# Minibinder mutations against an Atopomonas DUF3859 protein

The target is a DUF3859 domain-containing protein from Atopomonas.

Target sequence: MRQVIWAVGLCLPVLAQAQVSLQGEVEAGLFIHQHTDLKEGERVLLRNDQPIEPTRSIPARLGSKFGVRFSLAGKQQGDQPLTFLYLTPGVIDGQGQRLDRFEVQQALQPHTRHEVMAFEFSEQGEVVPGQWRFLVFQGPRKLLEEHFEVR

Starting binder: QRYITVTSPKGDSMEVENPFPGVEYYIDPDDPDILLVLVKGKILKFPIGTRYKDINKRIEEALQ

Folding the sequences together gives this model.
Amino acid sequence: MRQVIWAVGLCLPVLAQAQVSLQGEVEAGLFIHQHTDLKEGERVLLRNDQPIEPTRSIPARLGSKFGVRFSLAGKQQGDQPLTFLYLTPGVIDGQGQRLDRFEVQQALQPHTRHEVMAFEFSEQGEVVPGQWRFLVFQGPRKLLEEHFEVR
Amino acid sequence: QRYITVTSPKGDSMEVENPFPGVEYYIDPDDPDILLVLVKGKILKFPIGTRYKDINKRIEEALQ
Repeated sequence: MRQVIWAVGLCLPVLAQAQVSLQGEVEAGLFIHQHTDLKEGERVLLRNDQPIEPTRSIPARLGSKFGVRFSLAGKQQGDQPLTFLYLTPGVIDGQGQRLDRFEVQQALQPHTRHEVMAFEFSEQGEVVPGQWRFLVFQGPRKLLEEHFEVR
Repeated sequence: QRYITVTSPKGDSMEVENPFPGVEYYIDPDDPDILLVLVKGKILKFPIGTRYKDINKRIEEALQ
């Protein structure tokens, strides 16, 4: 019986580690704040559907929020999380340390329509002109990479 | 500030800035524009548009 091939199909135990793939276009640019009464750099609770102005040129000022929004096909509960890797020209954190890179693990949630990877300049030490690189991995696989120029 | 995504079973999502350790974040099942934050057995509610300064202050107060 062809279904008995499942005993031989023990060679397929990795199906529980299904790989995701990009679906559709990657939106990259500035996230548009919908509240106009905010001080520069002030942040509010937002839905994960903010408008994005397509651009690779990011104003070097408090309150600029930029990055990518993308959709994934093949998501399953318990999938290996994404790694968001930010490469920076050298952010100065609240401790005074220079950081060229950040990593964030983002759990995959099968019912989410979009994934968002964003950075918002909320402290002056974060407002560093130069090239910023945003990379998304699942384990060793690079799913996307975007570059922004902050000036 | 880095953000994470919080998603409801219905697929609604919010971005949450630098979540506090030991604090749980959910979208209100009855209102997709409300964030629920569970802190030491208390439930805090924040609508979309609430300033993170105010959210974080209330969480810090509840953690005291």

All structures and binding outcomes here are predictions from modeled target–binder complexes, not measurements.

## Round 1

Mutating D to N at position 33 and I to V at position 48 was predicted to be strongly beneficial. Binder N33 hydrogen-bonded to target R47, replacing the aspartate's salt bridge. The shorter V48 still lay against target L46 and R47 but no longer reached L45. Elsewhere, binder T5 and G11 gained hydrogen bonds to target Q109 and R113, while binder Q1 lost its hold. Neither mutation could be credited alone, and both were carried into the new parent.

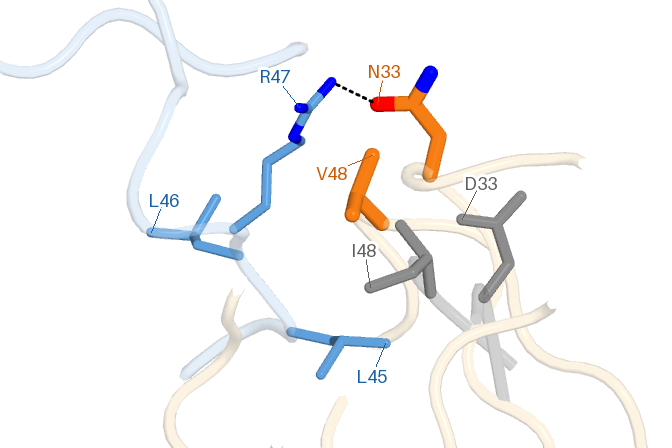
I to V at position 48 and D to N at position 33 near target L45, L46 and R47, with old side chains gray, new ones orange and target residues blue. In every panel, a dashed line is a polar contact in that particular model; only those that persist from model to model count as bonds in the text.

## Round 2

With G to Y at position 11, D to V at position 12 and R to K at position 51, predicted affinity was far lower. No reliable complex emerged. In the parent, D12 formed salt bridges with target R47 and R113, and R51 with target D37 and E42. Valine removed one charge, and lysine kept the other with different geometry; either, or the added bulk at 11, may have hurt.

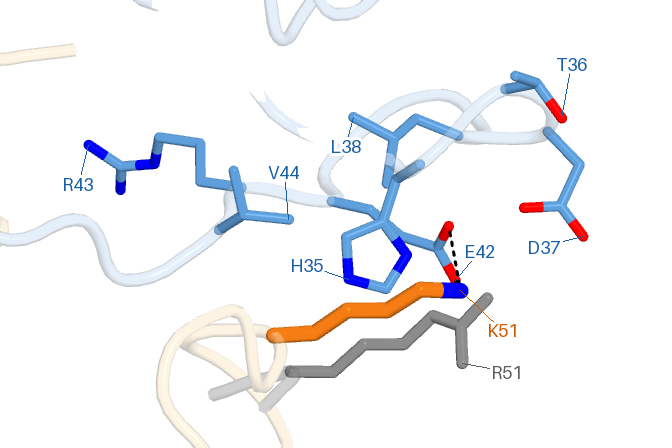
R to K at position 51 near target D37 and E42.

## Round 3

R to Y at position 51 with Y to F at position 52 was expected to give a much weaker binder. The model found no dependable placement. Phenylalanine preserved the ring that had rested on target R43, V44 and L45, so losing binder R51's positive charge seemed the likelier cause.

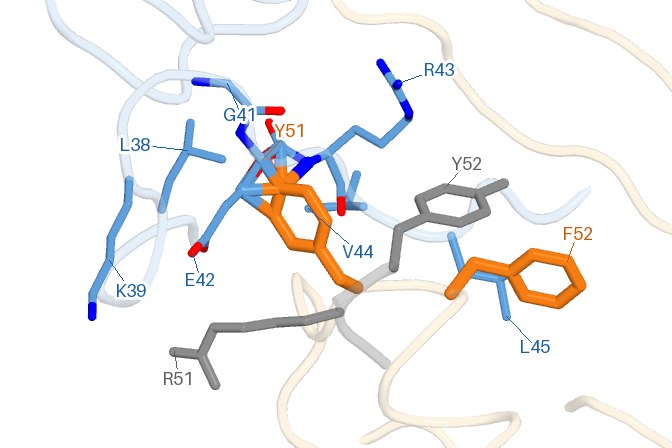
R to Y at position 51 and Y to F at position 52 beside target E42, R43, V44 and L45.

## Round 4

N to D at position 33 and L to V at position 35 were together predicted to be highly deleterious. Binder D33 recovered its salt bridge to target R47, and V35 still touched target L45, but binder T5 let go of target Q109. Restoring a charge pair was evidently not enough.

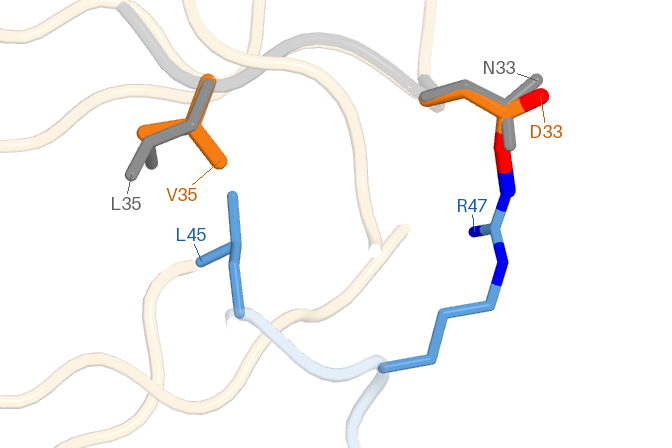
N to D at position 33 and L to V at position 35 near target L45 and R47, with the old binder overlaid on the new pose.

## Round 5

Predicted affinity fell sharply with D to Y at position 12, E to Q at position 15 and L to R at position 36. Binder Y12 leaned on target R47 instead of pairing with R47 and R113, a plausible cost. Q15 exchanged a hydrogen bond to target N48 for one to K65 and lay against N48 and V116. Binder position 36 made no lasting contact either way.

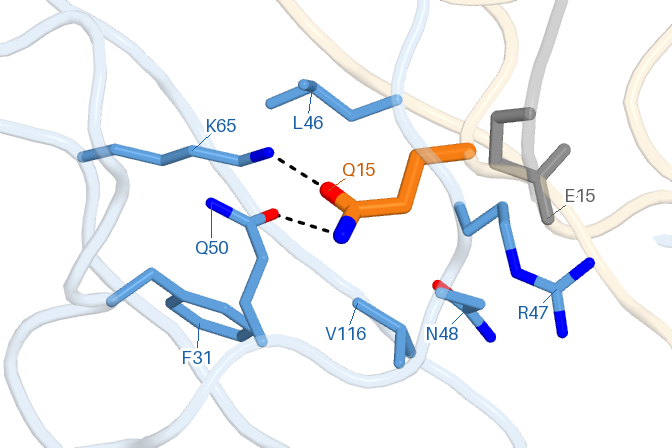
E to Q at position 15 among target N48, K65 and V116.

## Round 6

Changing R to Y at position 51 and Y to Q at position 52 was predicted to be severely deleterious. The binding mode became uncertain. The binder had given up both its charge facing target D37 and E42 and its ring over target R43 to L45.

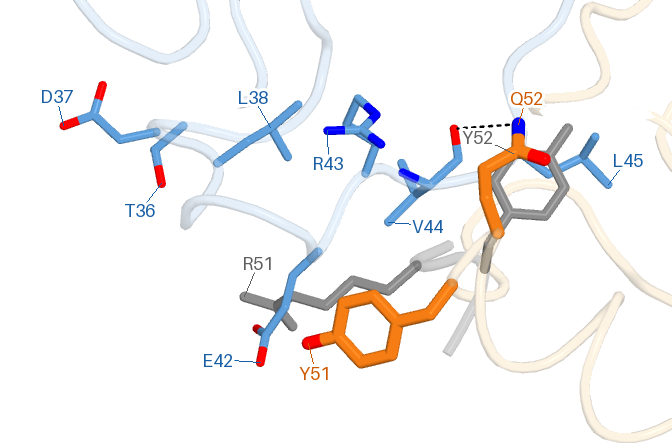
R to Y at position 51 and Y to Q at position 52 near target D37, E42, R43 and L45.

## Round 7

A much weaker binder was expected from Q to L at position 1, L to G at position 35 and Y to F at position 52. The binder shifted: L1 engaged target E120, S122 and E126, and F52 added target G41 to its partners, but T5 and T7 lost hydrogen bonds to target Q109. Binder G35 only grazed target L45, so removing the leucine may have undermined that hydrophobic contact or the binder's own strand.

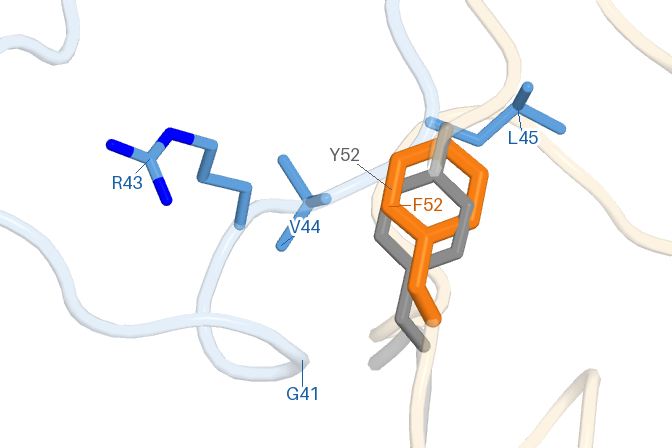
Y to F at position 52 against target G41, R43, V44 and L45, with the old binder superposed on the new pose.

## Round 8

For N to D at position 33 plus F to E at position 46, predicted affinity was much lower. Binder D33 again paired with target R47, and the pose moved, breaking hydrogen bonds to target Q109. Binder position 46 hardly met target L45 before or after, though a charge there might have disturbed the fold. Both returns to aspartate had now lost, hinting that asparagine suited position 33 better.

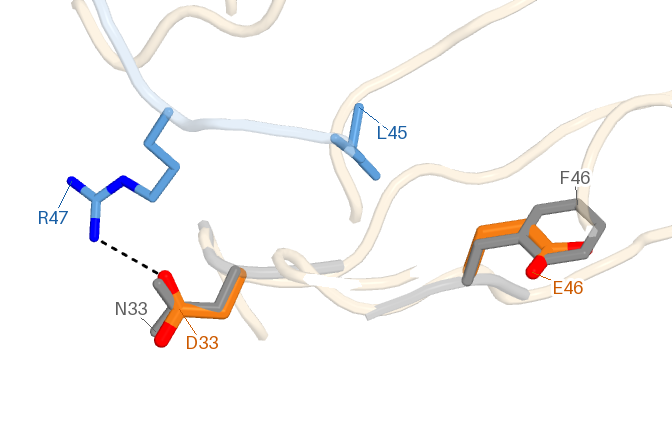
N to D at position 33 and F to E at position 46 near target L45 and R47, with the old binder overlaid on the new pose.

## Round 9

D to Y at position 12, V to A at position 48 and T to V at position 50 were predicted to be very deleterious. No trustworthy pose was obtained. The mutations removed binder D12's charge, trimmed the side chain covering target L46 and R47, and altered a loop residue whose backbone had bonded to target L45. Their effects could not be separated.

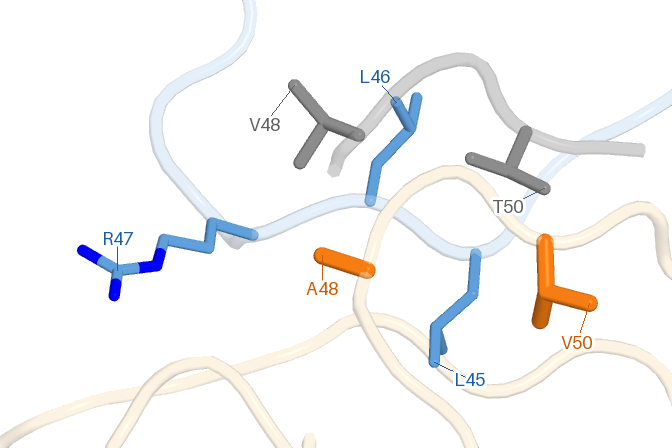
T to V at position 50 and V to A at position 48 beside target L45, L46 and R47.

## Round 10

The variant with E to R at position 15 and E to A at position 17 was expected to bind far more weakly. Binder R15 lost the hydrogen bond to target N48, and A17 lost the salt bridge to target R43. Binder T5 and T7 also loosened from target Q109. With target K65 and R43 nearby, this binder strand probably benefited from being acidic.

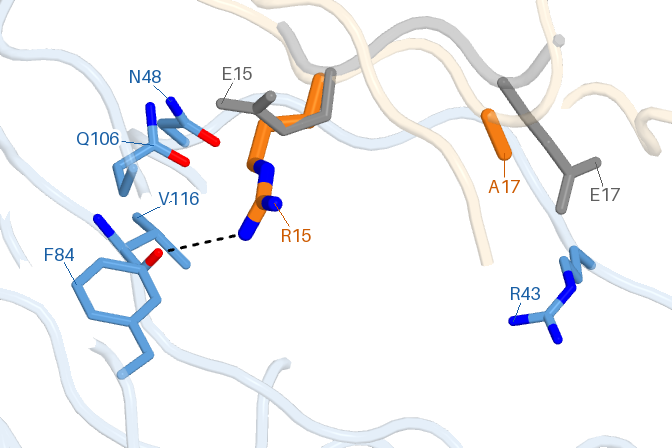
E to R at position 15 and E to A at position 17 near target R43, N48 and V116.

## Round 11

N to R at position 33 with Y to R at position 52 made predicted affinity far lower. The complex could not be modeled with confidence. The replaced residues had contacted target R47 and R43, respectively, so repulsion between arginines was a reasonable suspect.

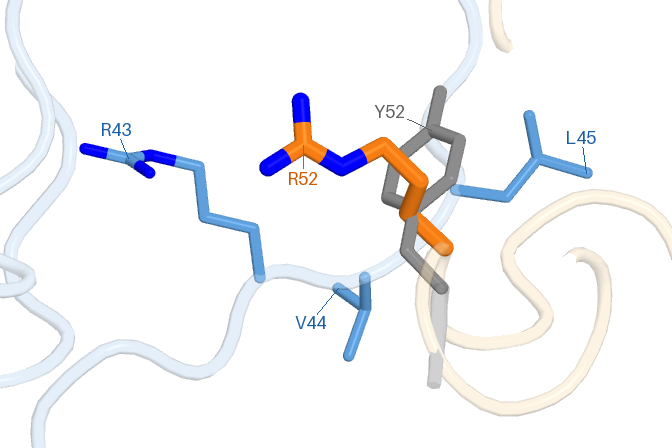
Y to R at position 52 near target R43, V44 and L45, with the variant placed on the parent's pose.

## Round 12

Combining Q to H at position 1, E to R at position 17 and Y to E at position 52 was predicted to be strongly deleterious. Again the binder had no convincing placement. Its Q1 had made little contact, making the charge reversal opposite target R43 and the lost ring at 52 more likely explanations.

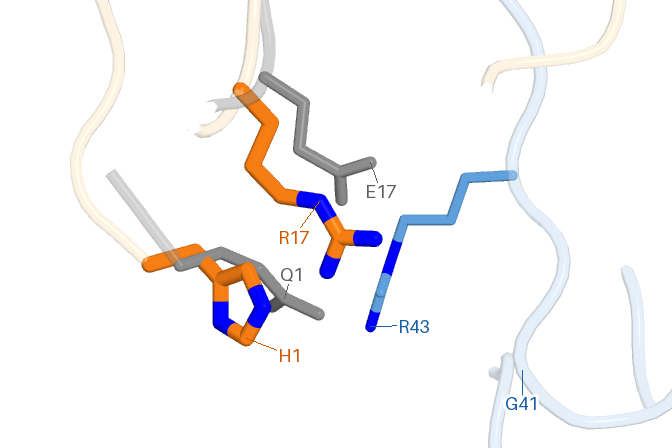
Q to H at position 1 and E to R at position 17 near target G41 and R43, with the variant placed on the parent's pose.

## Round 13

N to D at position 18, T to F at position 50 and Y to F at position 52 were expected to make a much stronger binder. Binder D18 reached target V104, where asparagine had made no persistent contact. F50 kept the backbone hydrogen bond to target L45, and F52 kept tyrosine's contacts, suggesting the hydroxyl was dispensable. Binder Q1 regained bonds to target E120 and E126, although that had also happened in losing variants. All three mutations entered the parent, their individual contributions unresolved.

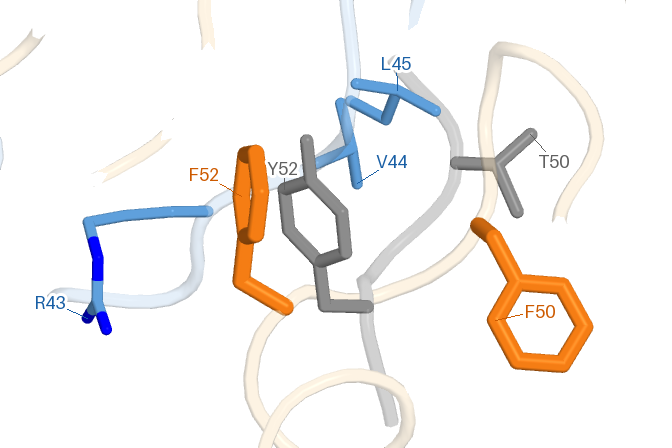
Y to F at position 52 and T to F at position 50 beside target R43, V44 and L45.

## Round 14

Predicted affinity was much lower after K to M at position 10, D to N at position 18 and R to M at position 51. Binder M10 lost a marginal contact with target R113, and N18 left target V104. M51 still touched target E42 but could not form a salt bridge, consistent with a preference for arginine there.

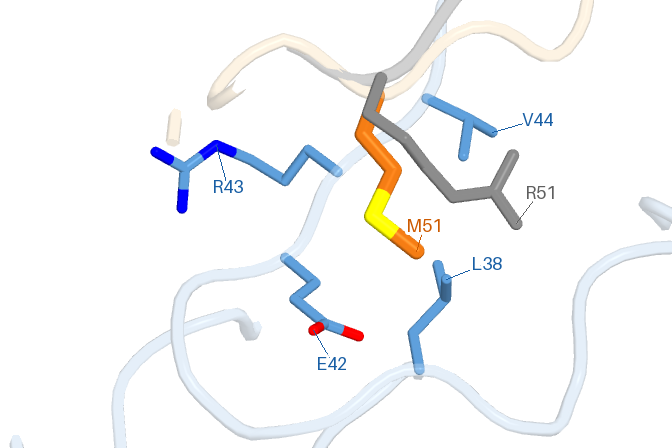
R to M at position 51 near target L38 and E42.

## Round 15

E to Q at position 17, P to R at position 47 and I to N at position 55 were predicted to be highly deleterious. Binder Q17 hydrogen-bonded to target S122 but gave up the salt bridge to R43. Polar N55 lost isoleucine's contact with target L45, while binder position 47 remained peripheral. The new hydrogen bond apparently could not offset these losses.

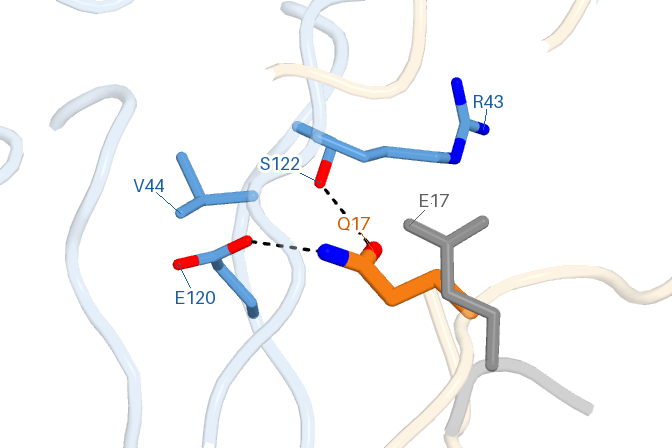
E to Q at position 17 near target R43 and S122.

## Round 16

P to N at position 19 with F to S at position 50 was predicted to be beneficial. Binder position 19 stayed clear of the target, and S50 retained the backbone hydrogen bond to target L45. Binder Y3 and T5 actually lost hydrogen bonds, so the contacts did not explain the gain. Both mutations were carried forward.

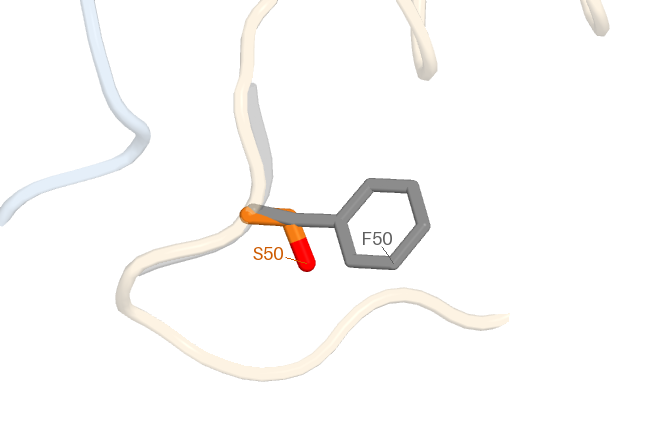
F to S at position 50, with no target residue close enough to draw.

## Round 17

F to L at position 46 and F to H at position 52 were expected to yield a weaker binder. Binder L46 remained at the fringe of target L45. H52 preserved the ring's contacts and added a hydrogen bond to the backbone of target V44, yet binder T7 lost bonds to target Q109 and T112. A more polar ring may have suited this patch less well.

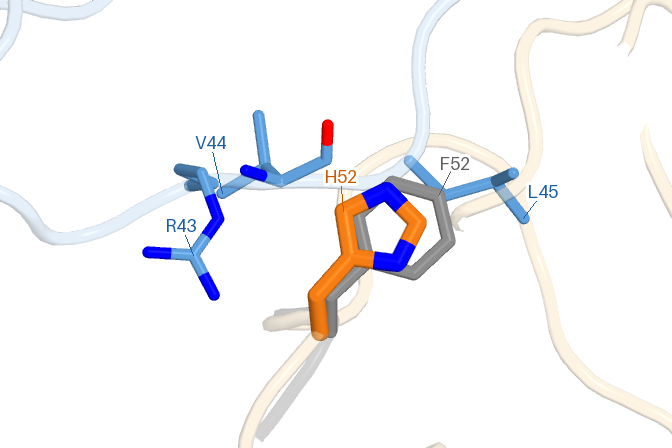
F to H at position 52 against target R43, V44 and L45.

## Round 18

With G to W at position 49 and F to I at position 52, predicted affinity dropped steeply. Binder W49 added contacts with target H35, V44 and L46, and I52 kept phenylalanine's partners, but binder Q1 and T7 lost contacts. Replacing glycine may have strained the loop, or isoleucine may have fitted less well than a flat ring.

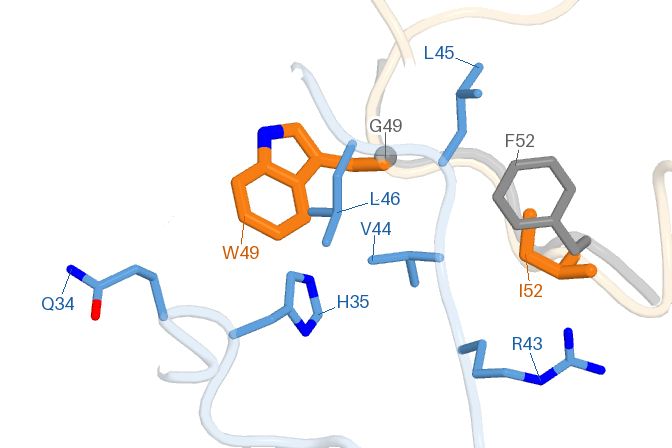
F to I at position 52 and G to W at position 49 near target H35, V44, L45 and L46.

## The final design

The best design came from round 16 and was expected to be a much stronger binder than the start, with a confidently modeled interface. It carried D to N at position 33, I to V at 48, N to D at 18, Y to F at 52, P to N at 19 and T to S at 50.

Final binder: QRYITVTSPKGDSMEVEDNFPGVEYYIDPDDPNILLVLVKGKILKFPVGSRFKDINKRIEEALQ

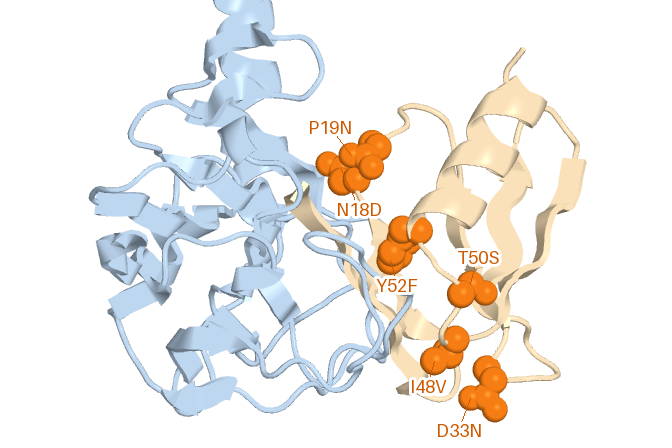
The final complex, with the target pale blue, the binder pale orange and side chains differing from the start as orange spheres.

## What this target wants

The predictions favor a binder that grips the target's R43–N48 loop through backbone hydrogen bonds from positions 13, 15, 49, 50 and 52. Around target L45, they favor hydrophobic binder residues M14, L35 and I55, with phenylalanine or tyrosine at 52. Position 50 seems to contribute mainly backbone, and the binder's first strand extends the interface from target Q109 to E126.

The favored polar pattern is binder R51 facing target D37 and E42, E17 facing target R43, E15 near target K65, and neutral N33 at target R47. Aspartate is also favored at binder positions 12 and 18.

Because mutations always came in groups, these preferences are inferences. The predictions argue against removing those charges, placing arginine opposite the target's basic residues, shrinking binder L35, adding bulk at binder G49, or replacing the ring at 52 with a polar or charged side chain.